Supplementary Note: Sequential substitutions in an 80-residue minibinder against a glutaredoxin

Target, a glutaredoxin from an unclassified member of the Acidobacteriota: MTLTMYSRPGCHLCHDMKAVIERIAETLPLVLEEIDISTDPALETRYGLEIPVLMIGERKAAKYRVTENELRRLLLARNEEADRPDRPPFNPGPGR
Starting minibinder: GEEEGSEEEARRDVERMIEIMYRISDNIDNGRNKEELIELYRELIRVAERLERNEHYPYYYELMYLAEVWIKRLRKILAQ

Predicted structure:
């Protein structure tokens, strides 16, 4: 699973959030993509007051800080939704 | 004096400021509640004033910068 973190050089909160992600990555298959918002004025405008911003897919999963427990919960909830591709080929289910 | 008590209070204020800024950002992202935003704005100012007195805390300059910009932005939003 790839996570995206919007950050800025010299951001102490960003270093703290990265440390949490790296600790979880020791036990879960994660890849963290860091995006430096200082290189793009549109990203600075959008995220600059909220950094670090952690994205899981298209959703902001956390801003400023996240605890290890909260991030594990978010990843487990996401993983349950992603595991549904194993549905039988004839799944005329009742909608969801 | 009792500097240990002051440092613990400042650490709580740092955590409170981060929580307040999180809720402000979430409120703006979701467009939900102007009255809540007014309350968060007031709390942010109060916490920032306390932290300004104790610039030796970790992340002080980073947090005070973010708070200052949020306060200015919120004044514009709430004046509309």
């Amino acid at each position: 699973m790839t996570l995206t973190m919007y950050s800025r050089p010299g951001c102490h909160l960003c270093h703290d959030m990265k440390a949490v992600i790296e600790r979880i990555a020791e036990t879960l298959p994660l890849v963290l993509e860091e995006i430096d918002i200082s290189t793009d004025p549109a990203l600075e405008t959008r995220y600059g007051l909220e950094i670090p911003v952690l994205m899981i897919g298209e959703r902001k999963a956390a801003k400023y800080r996240v605890t290890e427990n909260e991030l594990r919960r978010l990843l487990l909830a996401r993983n349950e939704e992603a595991d549904r591709p194993d549905r039988p080929p004839f799944n005329p289910g009742p909608g969801r | 004096g009792e500097e240990e008590g002051s440092e613990e209070e400042a650490r709580r204020d740092v955590e409170r400021m981060i929580e307040i800024m999180y809720r402000i950002s979430d409120n703006i992202d979701n467009g939900r509640n102007k009255e809540e935003l007014i309350e968060l704005y007031r709390e942010l100012i109060r916490v920032a004033e306390r932290l300004e007195r104790n610039e030796h805390y970790p992340y002080y300059y980073e947090l005070m910068y973010l708070a200052e910009v949020w306060i200015k932005r919120l004044r514009k939003i709430l004046a509309q």

Glutaredoxins are small thiol-disulfide redox proteins. The site on this one combines three kinds of surface: C11, H12, L13 and D16 around the start of a helix; the loop G48 to I51, where L49 offers a greasy contact and E50 a negative charge; and a basic stretch with K60, K63, Y64 and R65. The starting binder covers it with helix 1 (E15, I18, M21, Y22, S25, D29), a loop residue (Y59) and helix 3 (E62, L66, V69, W70). Structures and effects alike are outputs of a structure prediction model; binding was never measured. Each round is compared with the reference, the best design so far, which changes only when a round comes out ahead.

Round 1 makes one substitution on helix 3, R73N. It is computed to be neutral, and the reference stands. In the reference, R73 only grazes target L49, and N73 does the same. With so little contact at stake, trading a long, charged side chain for a short, polar one probably matters little here.

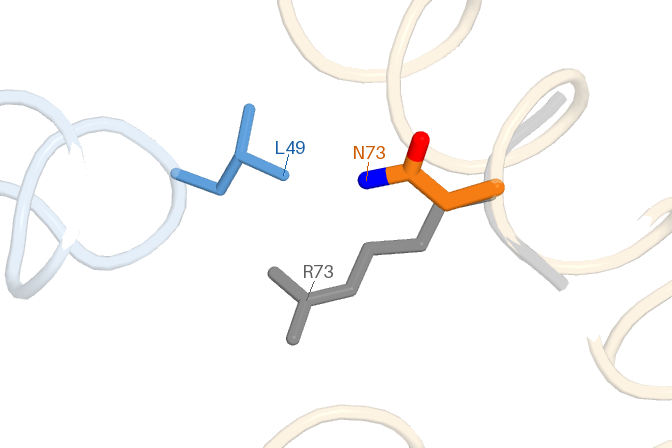
Close-up of R73N, with the old side chain in gray, the new one in orange and target residue L49 in blue. Each close-up shows one of several predicted models, with close polar atoms joined by dashes; the description keeps to bonds found in a majority of the models.

Round 2 combines D26P on helix 1 with E62Q and L66H on helix 3. Together they are predicted to weaken binding by a large margin, and the reference is kept. E62 lies against target C11 and H12 and hydrogen-bonds to H12 and its backbone; L66 covers L49; D26 has only marginal contact with K63. The model gives no reliable placement for the new side chains. Proline fits poorly within a helix, which may contribute, but the three effects cannot be separated.

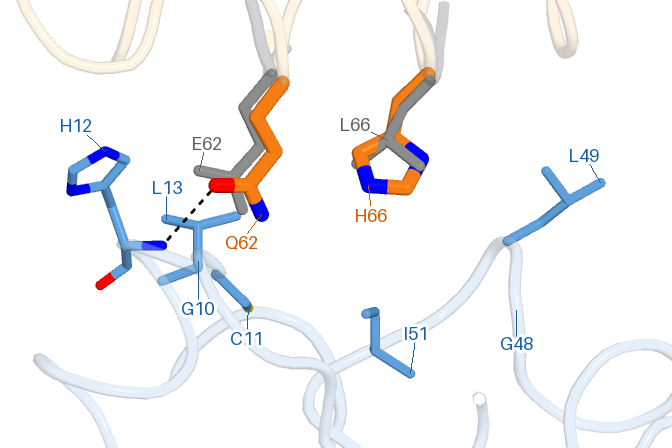
Close-up of E62Q and L66H with target residues G10, C11, H12, L13, G48, L49 and I51.

Round 3 pairs Y22F on helix 1 with E62N on helix 3. The pair comes out far behind in the prediction, so neither is adopted. Y22 rests on target K63 and Y64, while E62 holds H12 as before. Neither replacement is placed with confidence. Asparagine is shorter than glutamate and uncharged, a plausible handicap beside H12, though Y22F may share the blame.

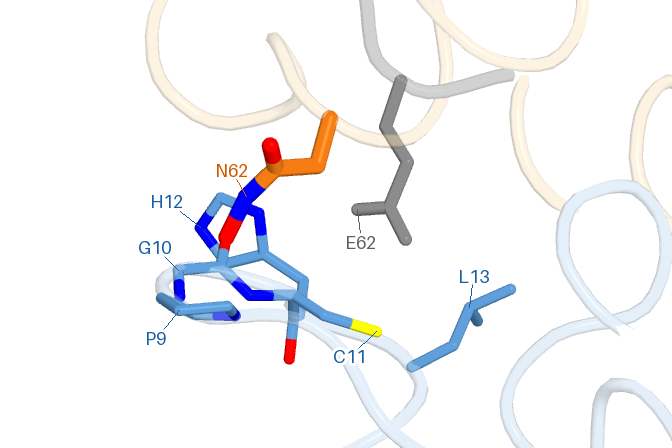
Close-up of E62N with target residues P9, G10, C11, H12 and L13.

Round 4 joins E15A on helix 1 to E62Y on helix 3. Predicted affinity is lower, and the reference remains. E15 forms a salt bridge with target R65, which A15 hardly reaches. Y62 still touches C11, adds L13 and hydrogen-bonds to the backbone of I51, but its contacts with H12 are gone; I18 also picks up L13. The new contacts apparently do not repay the lost ones, and the loss of charge opposite R65 is one likely cost.

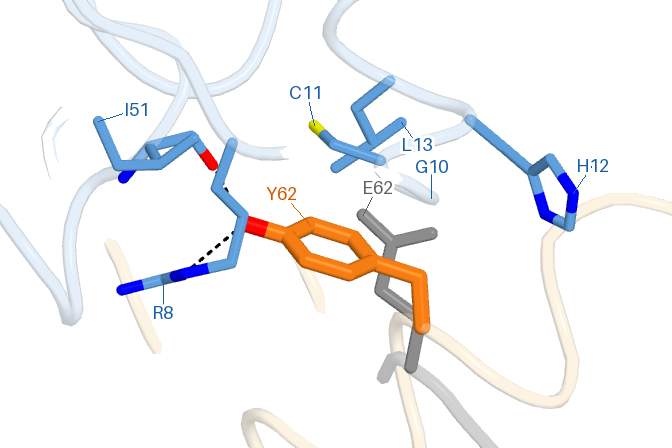
Close-up of E62Y with target residues R8, G10, C11, H12, L13 and I51.

Round 5 tests D29R alone, near the end of helix 1. The substitution is computed to be unfavorable, and D29 stays. D29 makes salt bridges with target K60 and K63, despite having E50 nearby. R29 reverses the pattern: it pairs with E50 and hydrogen-bonds to the backbone of R46, but now sits close to K60 with the same charge. That repulsion, along with the lost lysine pairing, probably outweighs the gain at E50.

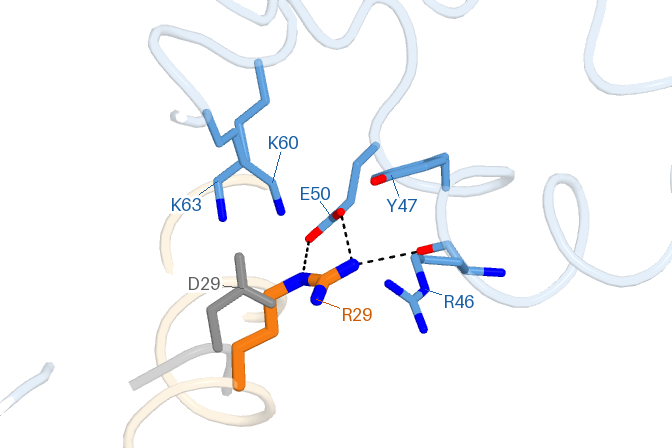
Close-up of D29R with target residues R46, Y47, E50, K60 and K63.

Round 6 brings together D29N on helix 1 and Y59V in the loop. The two are expected to reduce affinity, and the reference is unchanged. Y59 lies over target H12, L13 and D16 and hydrogen-bonds to D16; D29 bridges the two lysines. Neither new side chain has a dependable position. Valine has no ring or hydroxyl and asparagine no charge, so either change could be responsible.

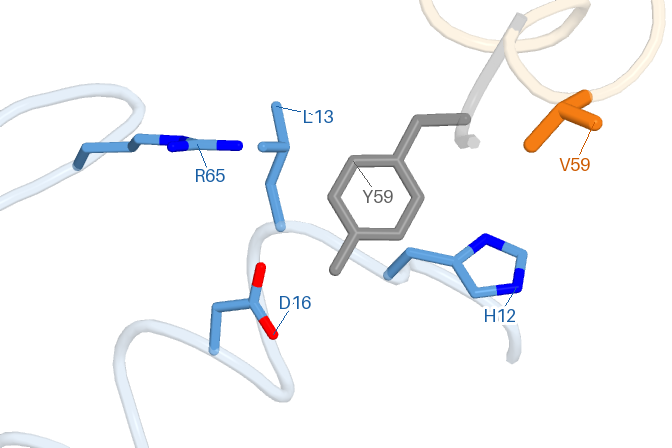
Close-up of Y59V, laid onto the earlier design's pose, with target residues H12, L13, D16 and R65.

Round 7 replaces a single helix 3 residue, W70M. The prediction puts it far behind, and W70 is retained. W70 covers target L49, hydrogen-bonds to that residue's backbone and also hydrogen-bonds to Y64. The model cannot settle M70 in a trustworthy pose. Methionine is greasy but has neither the aromatic surface nor the hydrogen-bonding group of tryptophan, which probably explains the loss.

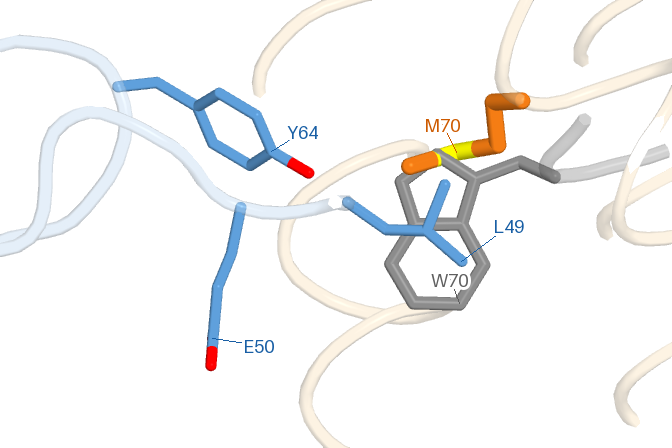
Close-up of W70M with target residues L49, E50 and Y64.

Round 8 couples D29S on helix 1 with R73I on helix 3. The combination is computed to be strongly unfavorable and is not carried forward. D29 holds target K60 and K63, whereas R73 merely grazes L49. Contacts for the new residues cannot be read with confidence. Serine carries no charge to offer the lysines, a likely part of the cost, but the contribution of R73I is unresolved.

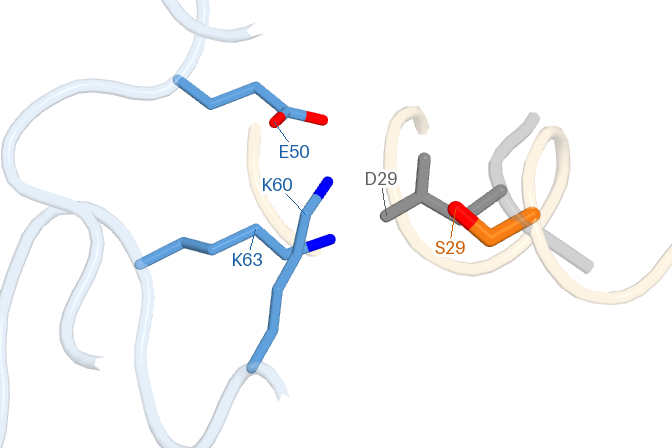
Close-up of D29S, laid onto the earlier design's pose, with target residues E50, K60 and K63.

Round 9 places I18V and S25D together on helix 1. Predicted affinity is lower, and both original residues stay. I18 lies against target Y64 and R65; S25 touches E50 and hydrogen-bonds to both E50 and K63. The variant's interface is not confidently resolved. Aspartate at 25 would bring a negative charge near E50, which may hurt, but the round does not isolate it from I18V.

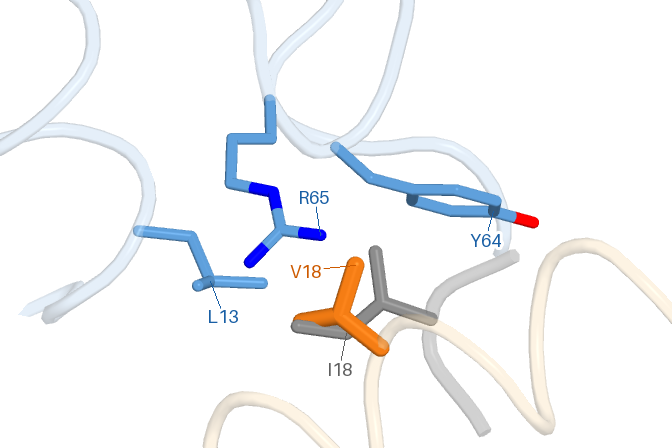
Close-up of I18V with target residues L13, Y64 and R65.

Round 10 introduces two tyrosines on helix 1, I18Y and D29Y. Together they are predicted to weaken binding greatly, and the reference holds. Position 18 supplies a greasy contact with target Y64 and R65, and position 29 a negative charge for K60 and K63. Neither tyrosine is modelled reliably. D29Y removes that charge, a plausible penalty, while the larger ring at 18 may add its own.

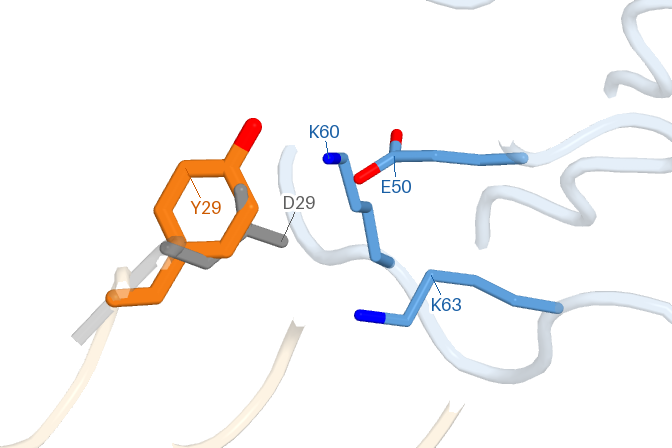
Close-up of D29Y, laid onto the earlier design's pose, with target residues E50, K60 and K63.

Round 11 makes the single substitution E15D on helix 1. It comes out ahead in the prediction, and D15 enters the reference. Both the old and the new side chain form a salt bridge with target R65. The charge is preserved on a side chain one carbon shorter, but the contacts alone do not show why the shorter acid should be better.

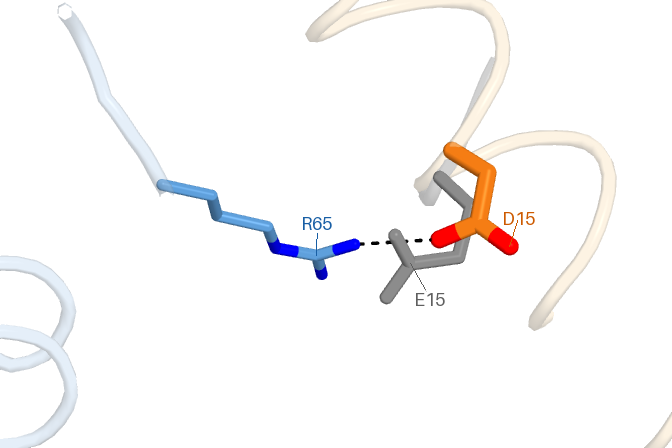
Close-up of E15D with target residue R65.

Round 12 tries E62N by itself, now alongside D15. The substitution is expected to reduce affinity substantially, so E62 remains. E62 touches target C11 and hydrogen-bonds to H12 and its backbone; N62 has no reliable pose. With nothing else altered, the penalty belongs to this position, and the loss of glutamate's length and charge is the likely cause.

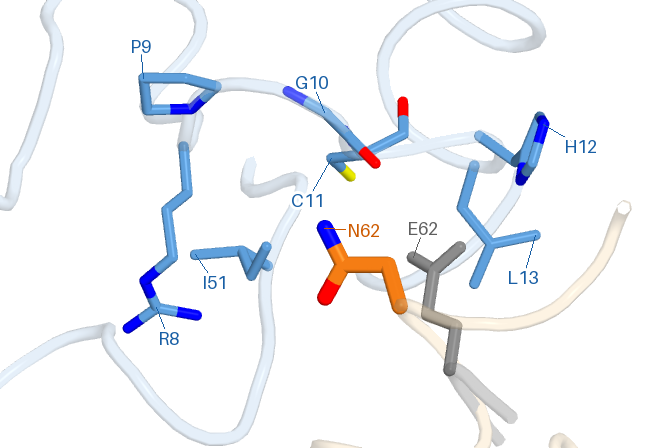
Close-up of E62N with target residues R8, P9, G10, C11, H12, L13 and I51.

Round 13 combines S25R on helix 1 with Y59F in the loop. The pair falls far behind in the prediction, leaving the reference as it was. S25 hydrogen-bonds to target E50 and K63, and Y59 to D16. The new contacts are not confidently defined. Phenylalanine keeps the ring but loses the hydroxyl, while arginine brings bulk and positive charge near K63; the round cannot apportion the loss.

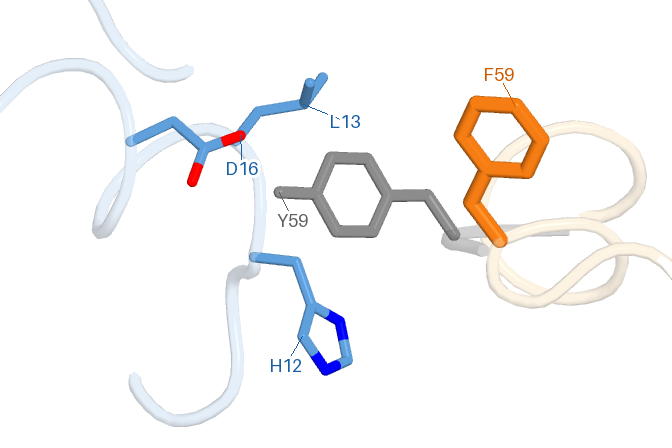
Close-up of Y59F, laid onto the earlier design's pose, with target residues H12, L13 and D16.

Round 14 changes two helix 3 residues, E62N and W70I. They are computed to be highly unfavorable together, and neither is kept. The round removes the glutamate that holds target H12 and the tryptophan that covers L49 and hydrogen-bonds to Y64. No dependable pose replaces them. E62N was already costly alone, and isoleucine, like methionine, lacks an aromatic ring.

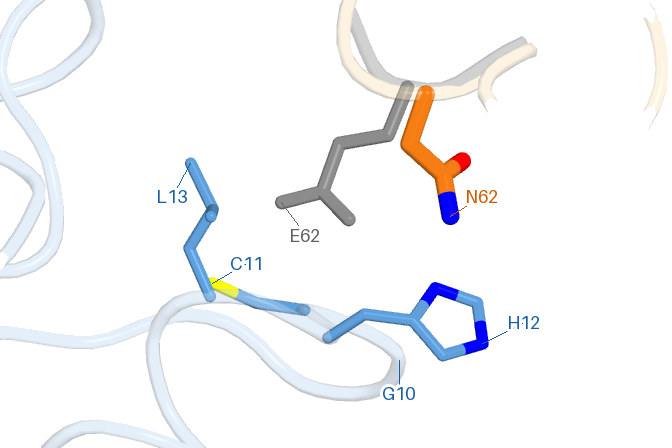
Close-up of E62N, laid onto the earlier design's pose, with target residues G10, C11, H12 and L13.

Round 15 makes three substitutions, Y22Q and S25R on helix 1 and Y59E in the loop. Predicted affinity is much lower, and the reference stands. Y22 contacts target K63 and Y64, S25 links to E50 and K63, and Y59 reaches H12, L13 and D16. None of the replacements is confidently posed. Glutamate at 59 would put a negative charge near D16, one probable problem among three changes.

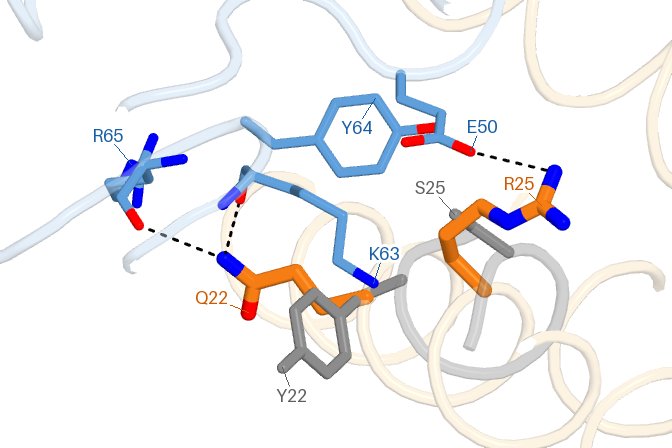
Close-up of Y22Q and S25R with target residues E50, K63, Y64 and R65.

Round 16 tests D15L alone on helix 1. It is predicted to weaken binding, and D15 is retained. D15 forms a salt bridge with target R65; L15 still lies against R65 but cannot pair with its charge. Greasy contact is probably a poor substitute for opposite charge here.

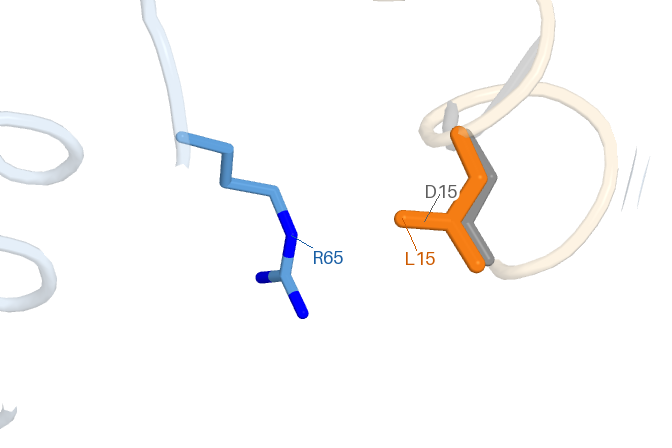
Close-up of D15L, with the old binder laid onto the new pose, and target residue R65.

Round 17 pairs L66M with V69G on helix 3. Together they are predicted to strengthen binding by a large margin, and both join the reference. L66 and V69 each rest on target L49. M66 covers L49, E50 and Y64, while G69 only grazes L49. Elsewhere, E62 gains a hydrogen bond to the backbone of L13, and binder Y65 gains one to E44. Methionine's longer, flexible side chain may account for the wider reach, but the pair was not tested separately.

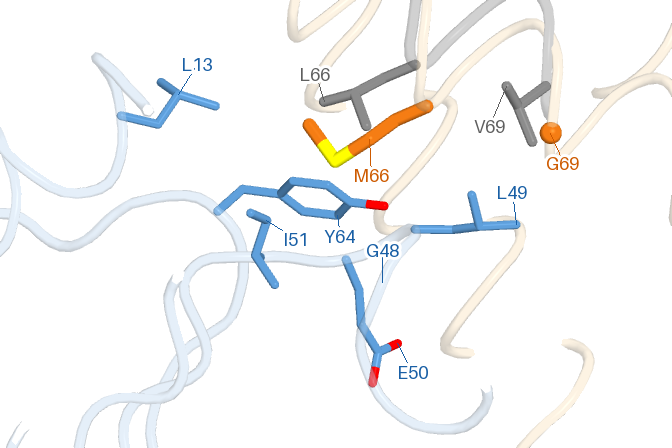
Close-up of L66M and V69G with target residues L13, G48, L49, E50, I51 and Y64.

Round 18 combines I18Y and Y22F on helix 1 with W70M on helix 3. The trio comes out far behind, and the reference is kept. Y18 still meets target L13, Y64 and R65, and F22 still meets K63 and Y64. M70, however, has only faint contact with L49 and Y64. Y59 also loses L13 and its hydrogen bond to D16, and E62 loses one to H12. Loss of the tryptophan ring is a likely contributor, in keeping with W70M alone.

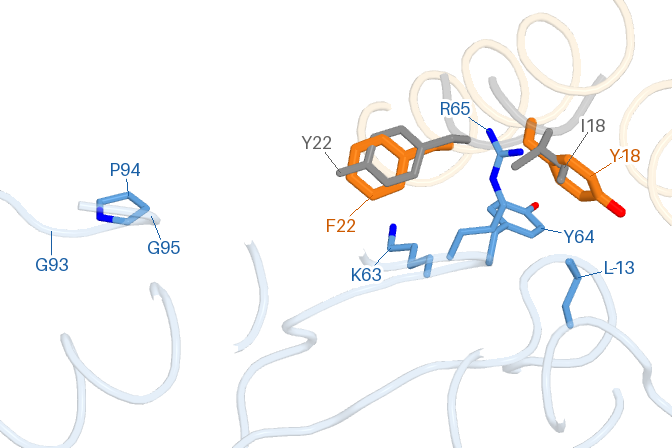
Close-up of I18Y and Y22F with target residues L13, K63, Y64, R65, G93, P94 and G95.

Round 19 assembles I18V and D29E on helix 1 with L74I on helix 3. The set is computed to be favorable, and all three are carried forward. V18 keeps the contacts of I18 with target L13, Y64 and R65. D29 bridges K60 in the reference; E29 bridges both K60 and K63, still with E50 nearby. Position 74 has no steady target contact before or after. Glutamate's extra length may help it reach both lysines, but the gain belongs to the set.

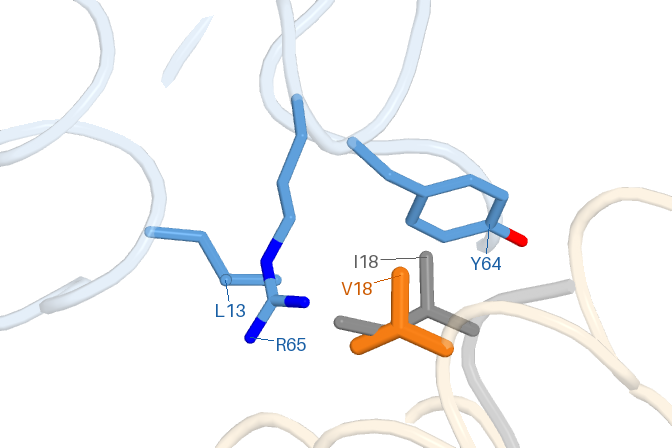
Close-up of I18V with target residues L13, Y64 and R65.

The reference after this round is the best design overall, with a large predicted improvement over the start. It carries E15D, I18V, D29E, L66M, V69G and L74I.

Final minibinder: GEEEGSEEEARRDVDRMVEIMYRISDNIENGRNKEELIELYRELIRVAERLERNEHYPYYYELMYMAEGWIKRIRKILAQ

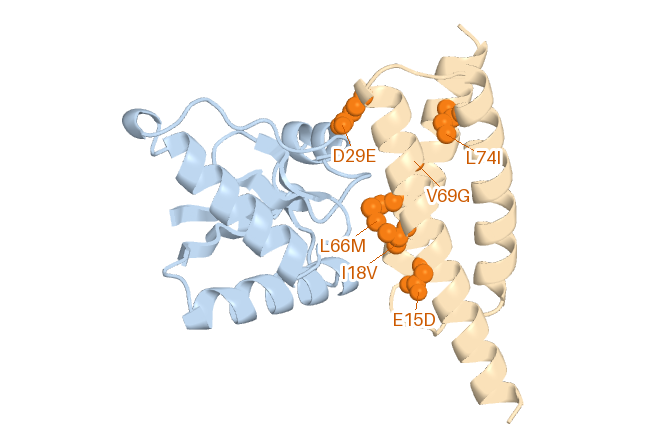
The whole final complex, with the target in pale blue, the binder in pale orange and the side chains that differ from the start as orange spheres.

For this target, the predictions favor a binder that matches each patch with its own chemistry. Near C11 and H12, they favor glutamate at 62: asparagine is costly alone, and glutamine and tyrosine appear only in losing combinations. Tyrosine at 59 suits H12, L13 and D16; valine, phenylalanine and glutamate all lose there, though always in company. At L49 and Y64, tryptophan at 70 is the clearest need, since methionine fails alone. Methionine at 66 with glycine at 69 is favored as a pair.

The basic stretch calls for acids. Aspartate at 15 is preferred over glutamate and leucine opposite R65. At 29 an acid facing K60 and K63 is favored: arginine loses alone, neutral replacements lose in combinations, and glutamate appears in a winning set. Tyrosine at 22 and serine at 25 are best left alone, although their replacements were never isolated. A compact, greasy residue at 18 seems suitable, but valine has both lost and won in company. Position 73 tolerates asparagine. Above all, the predictions advise against removing the acids at 15, 29 and 62 or the aromatic ring at 70.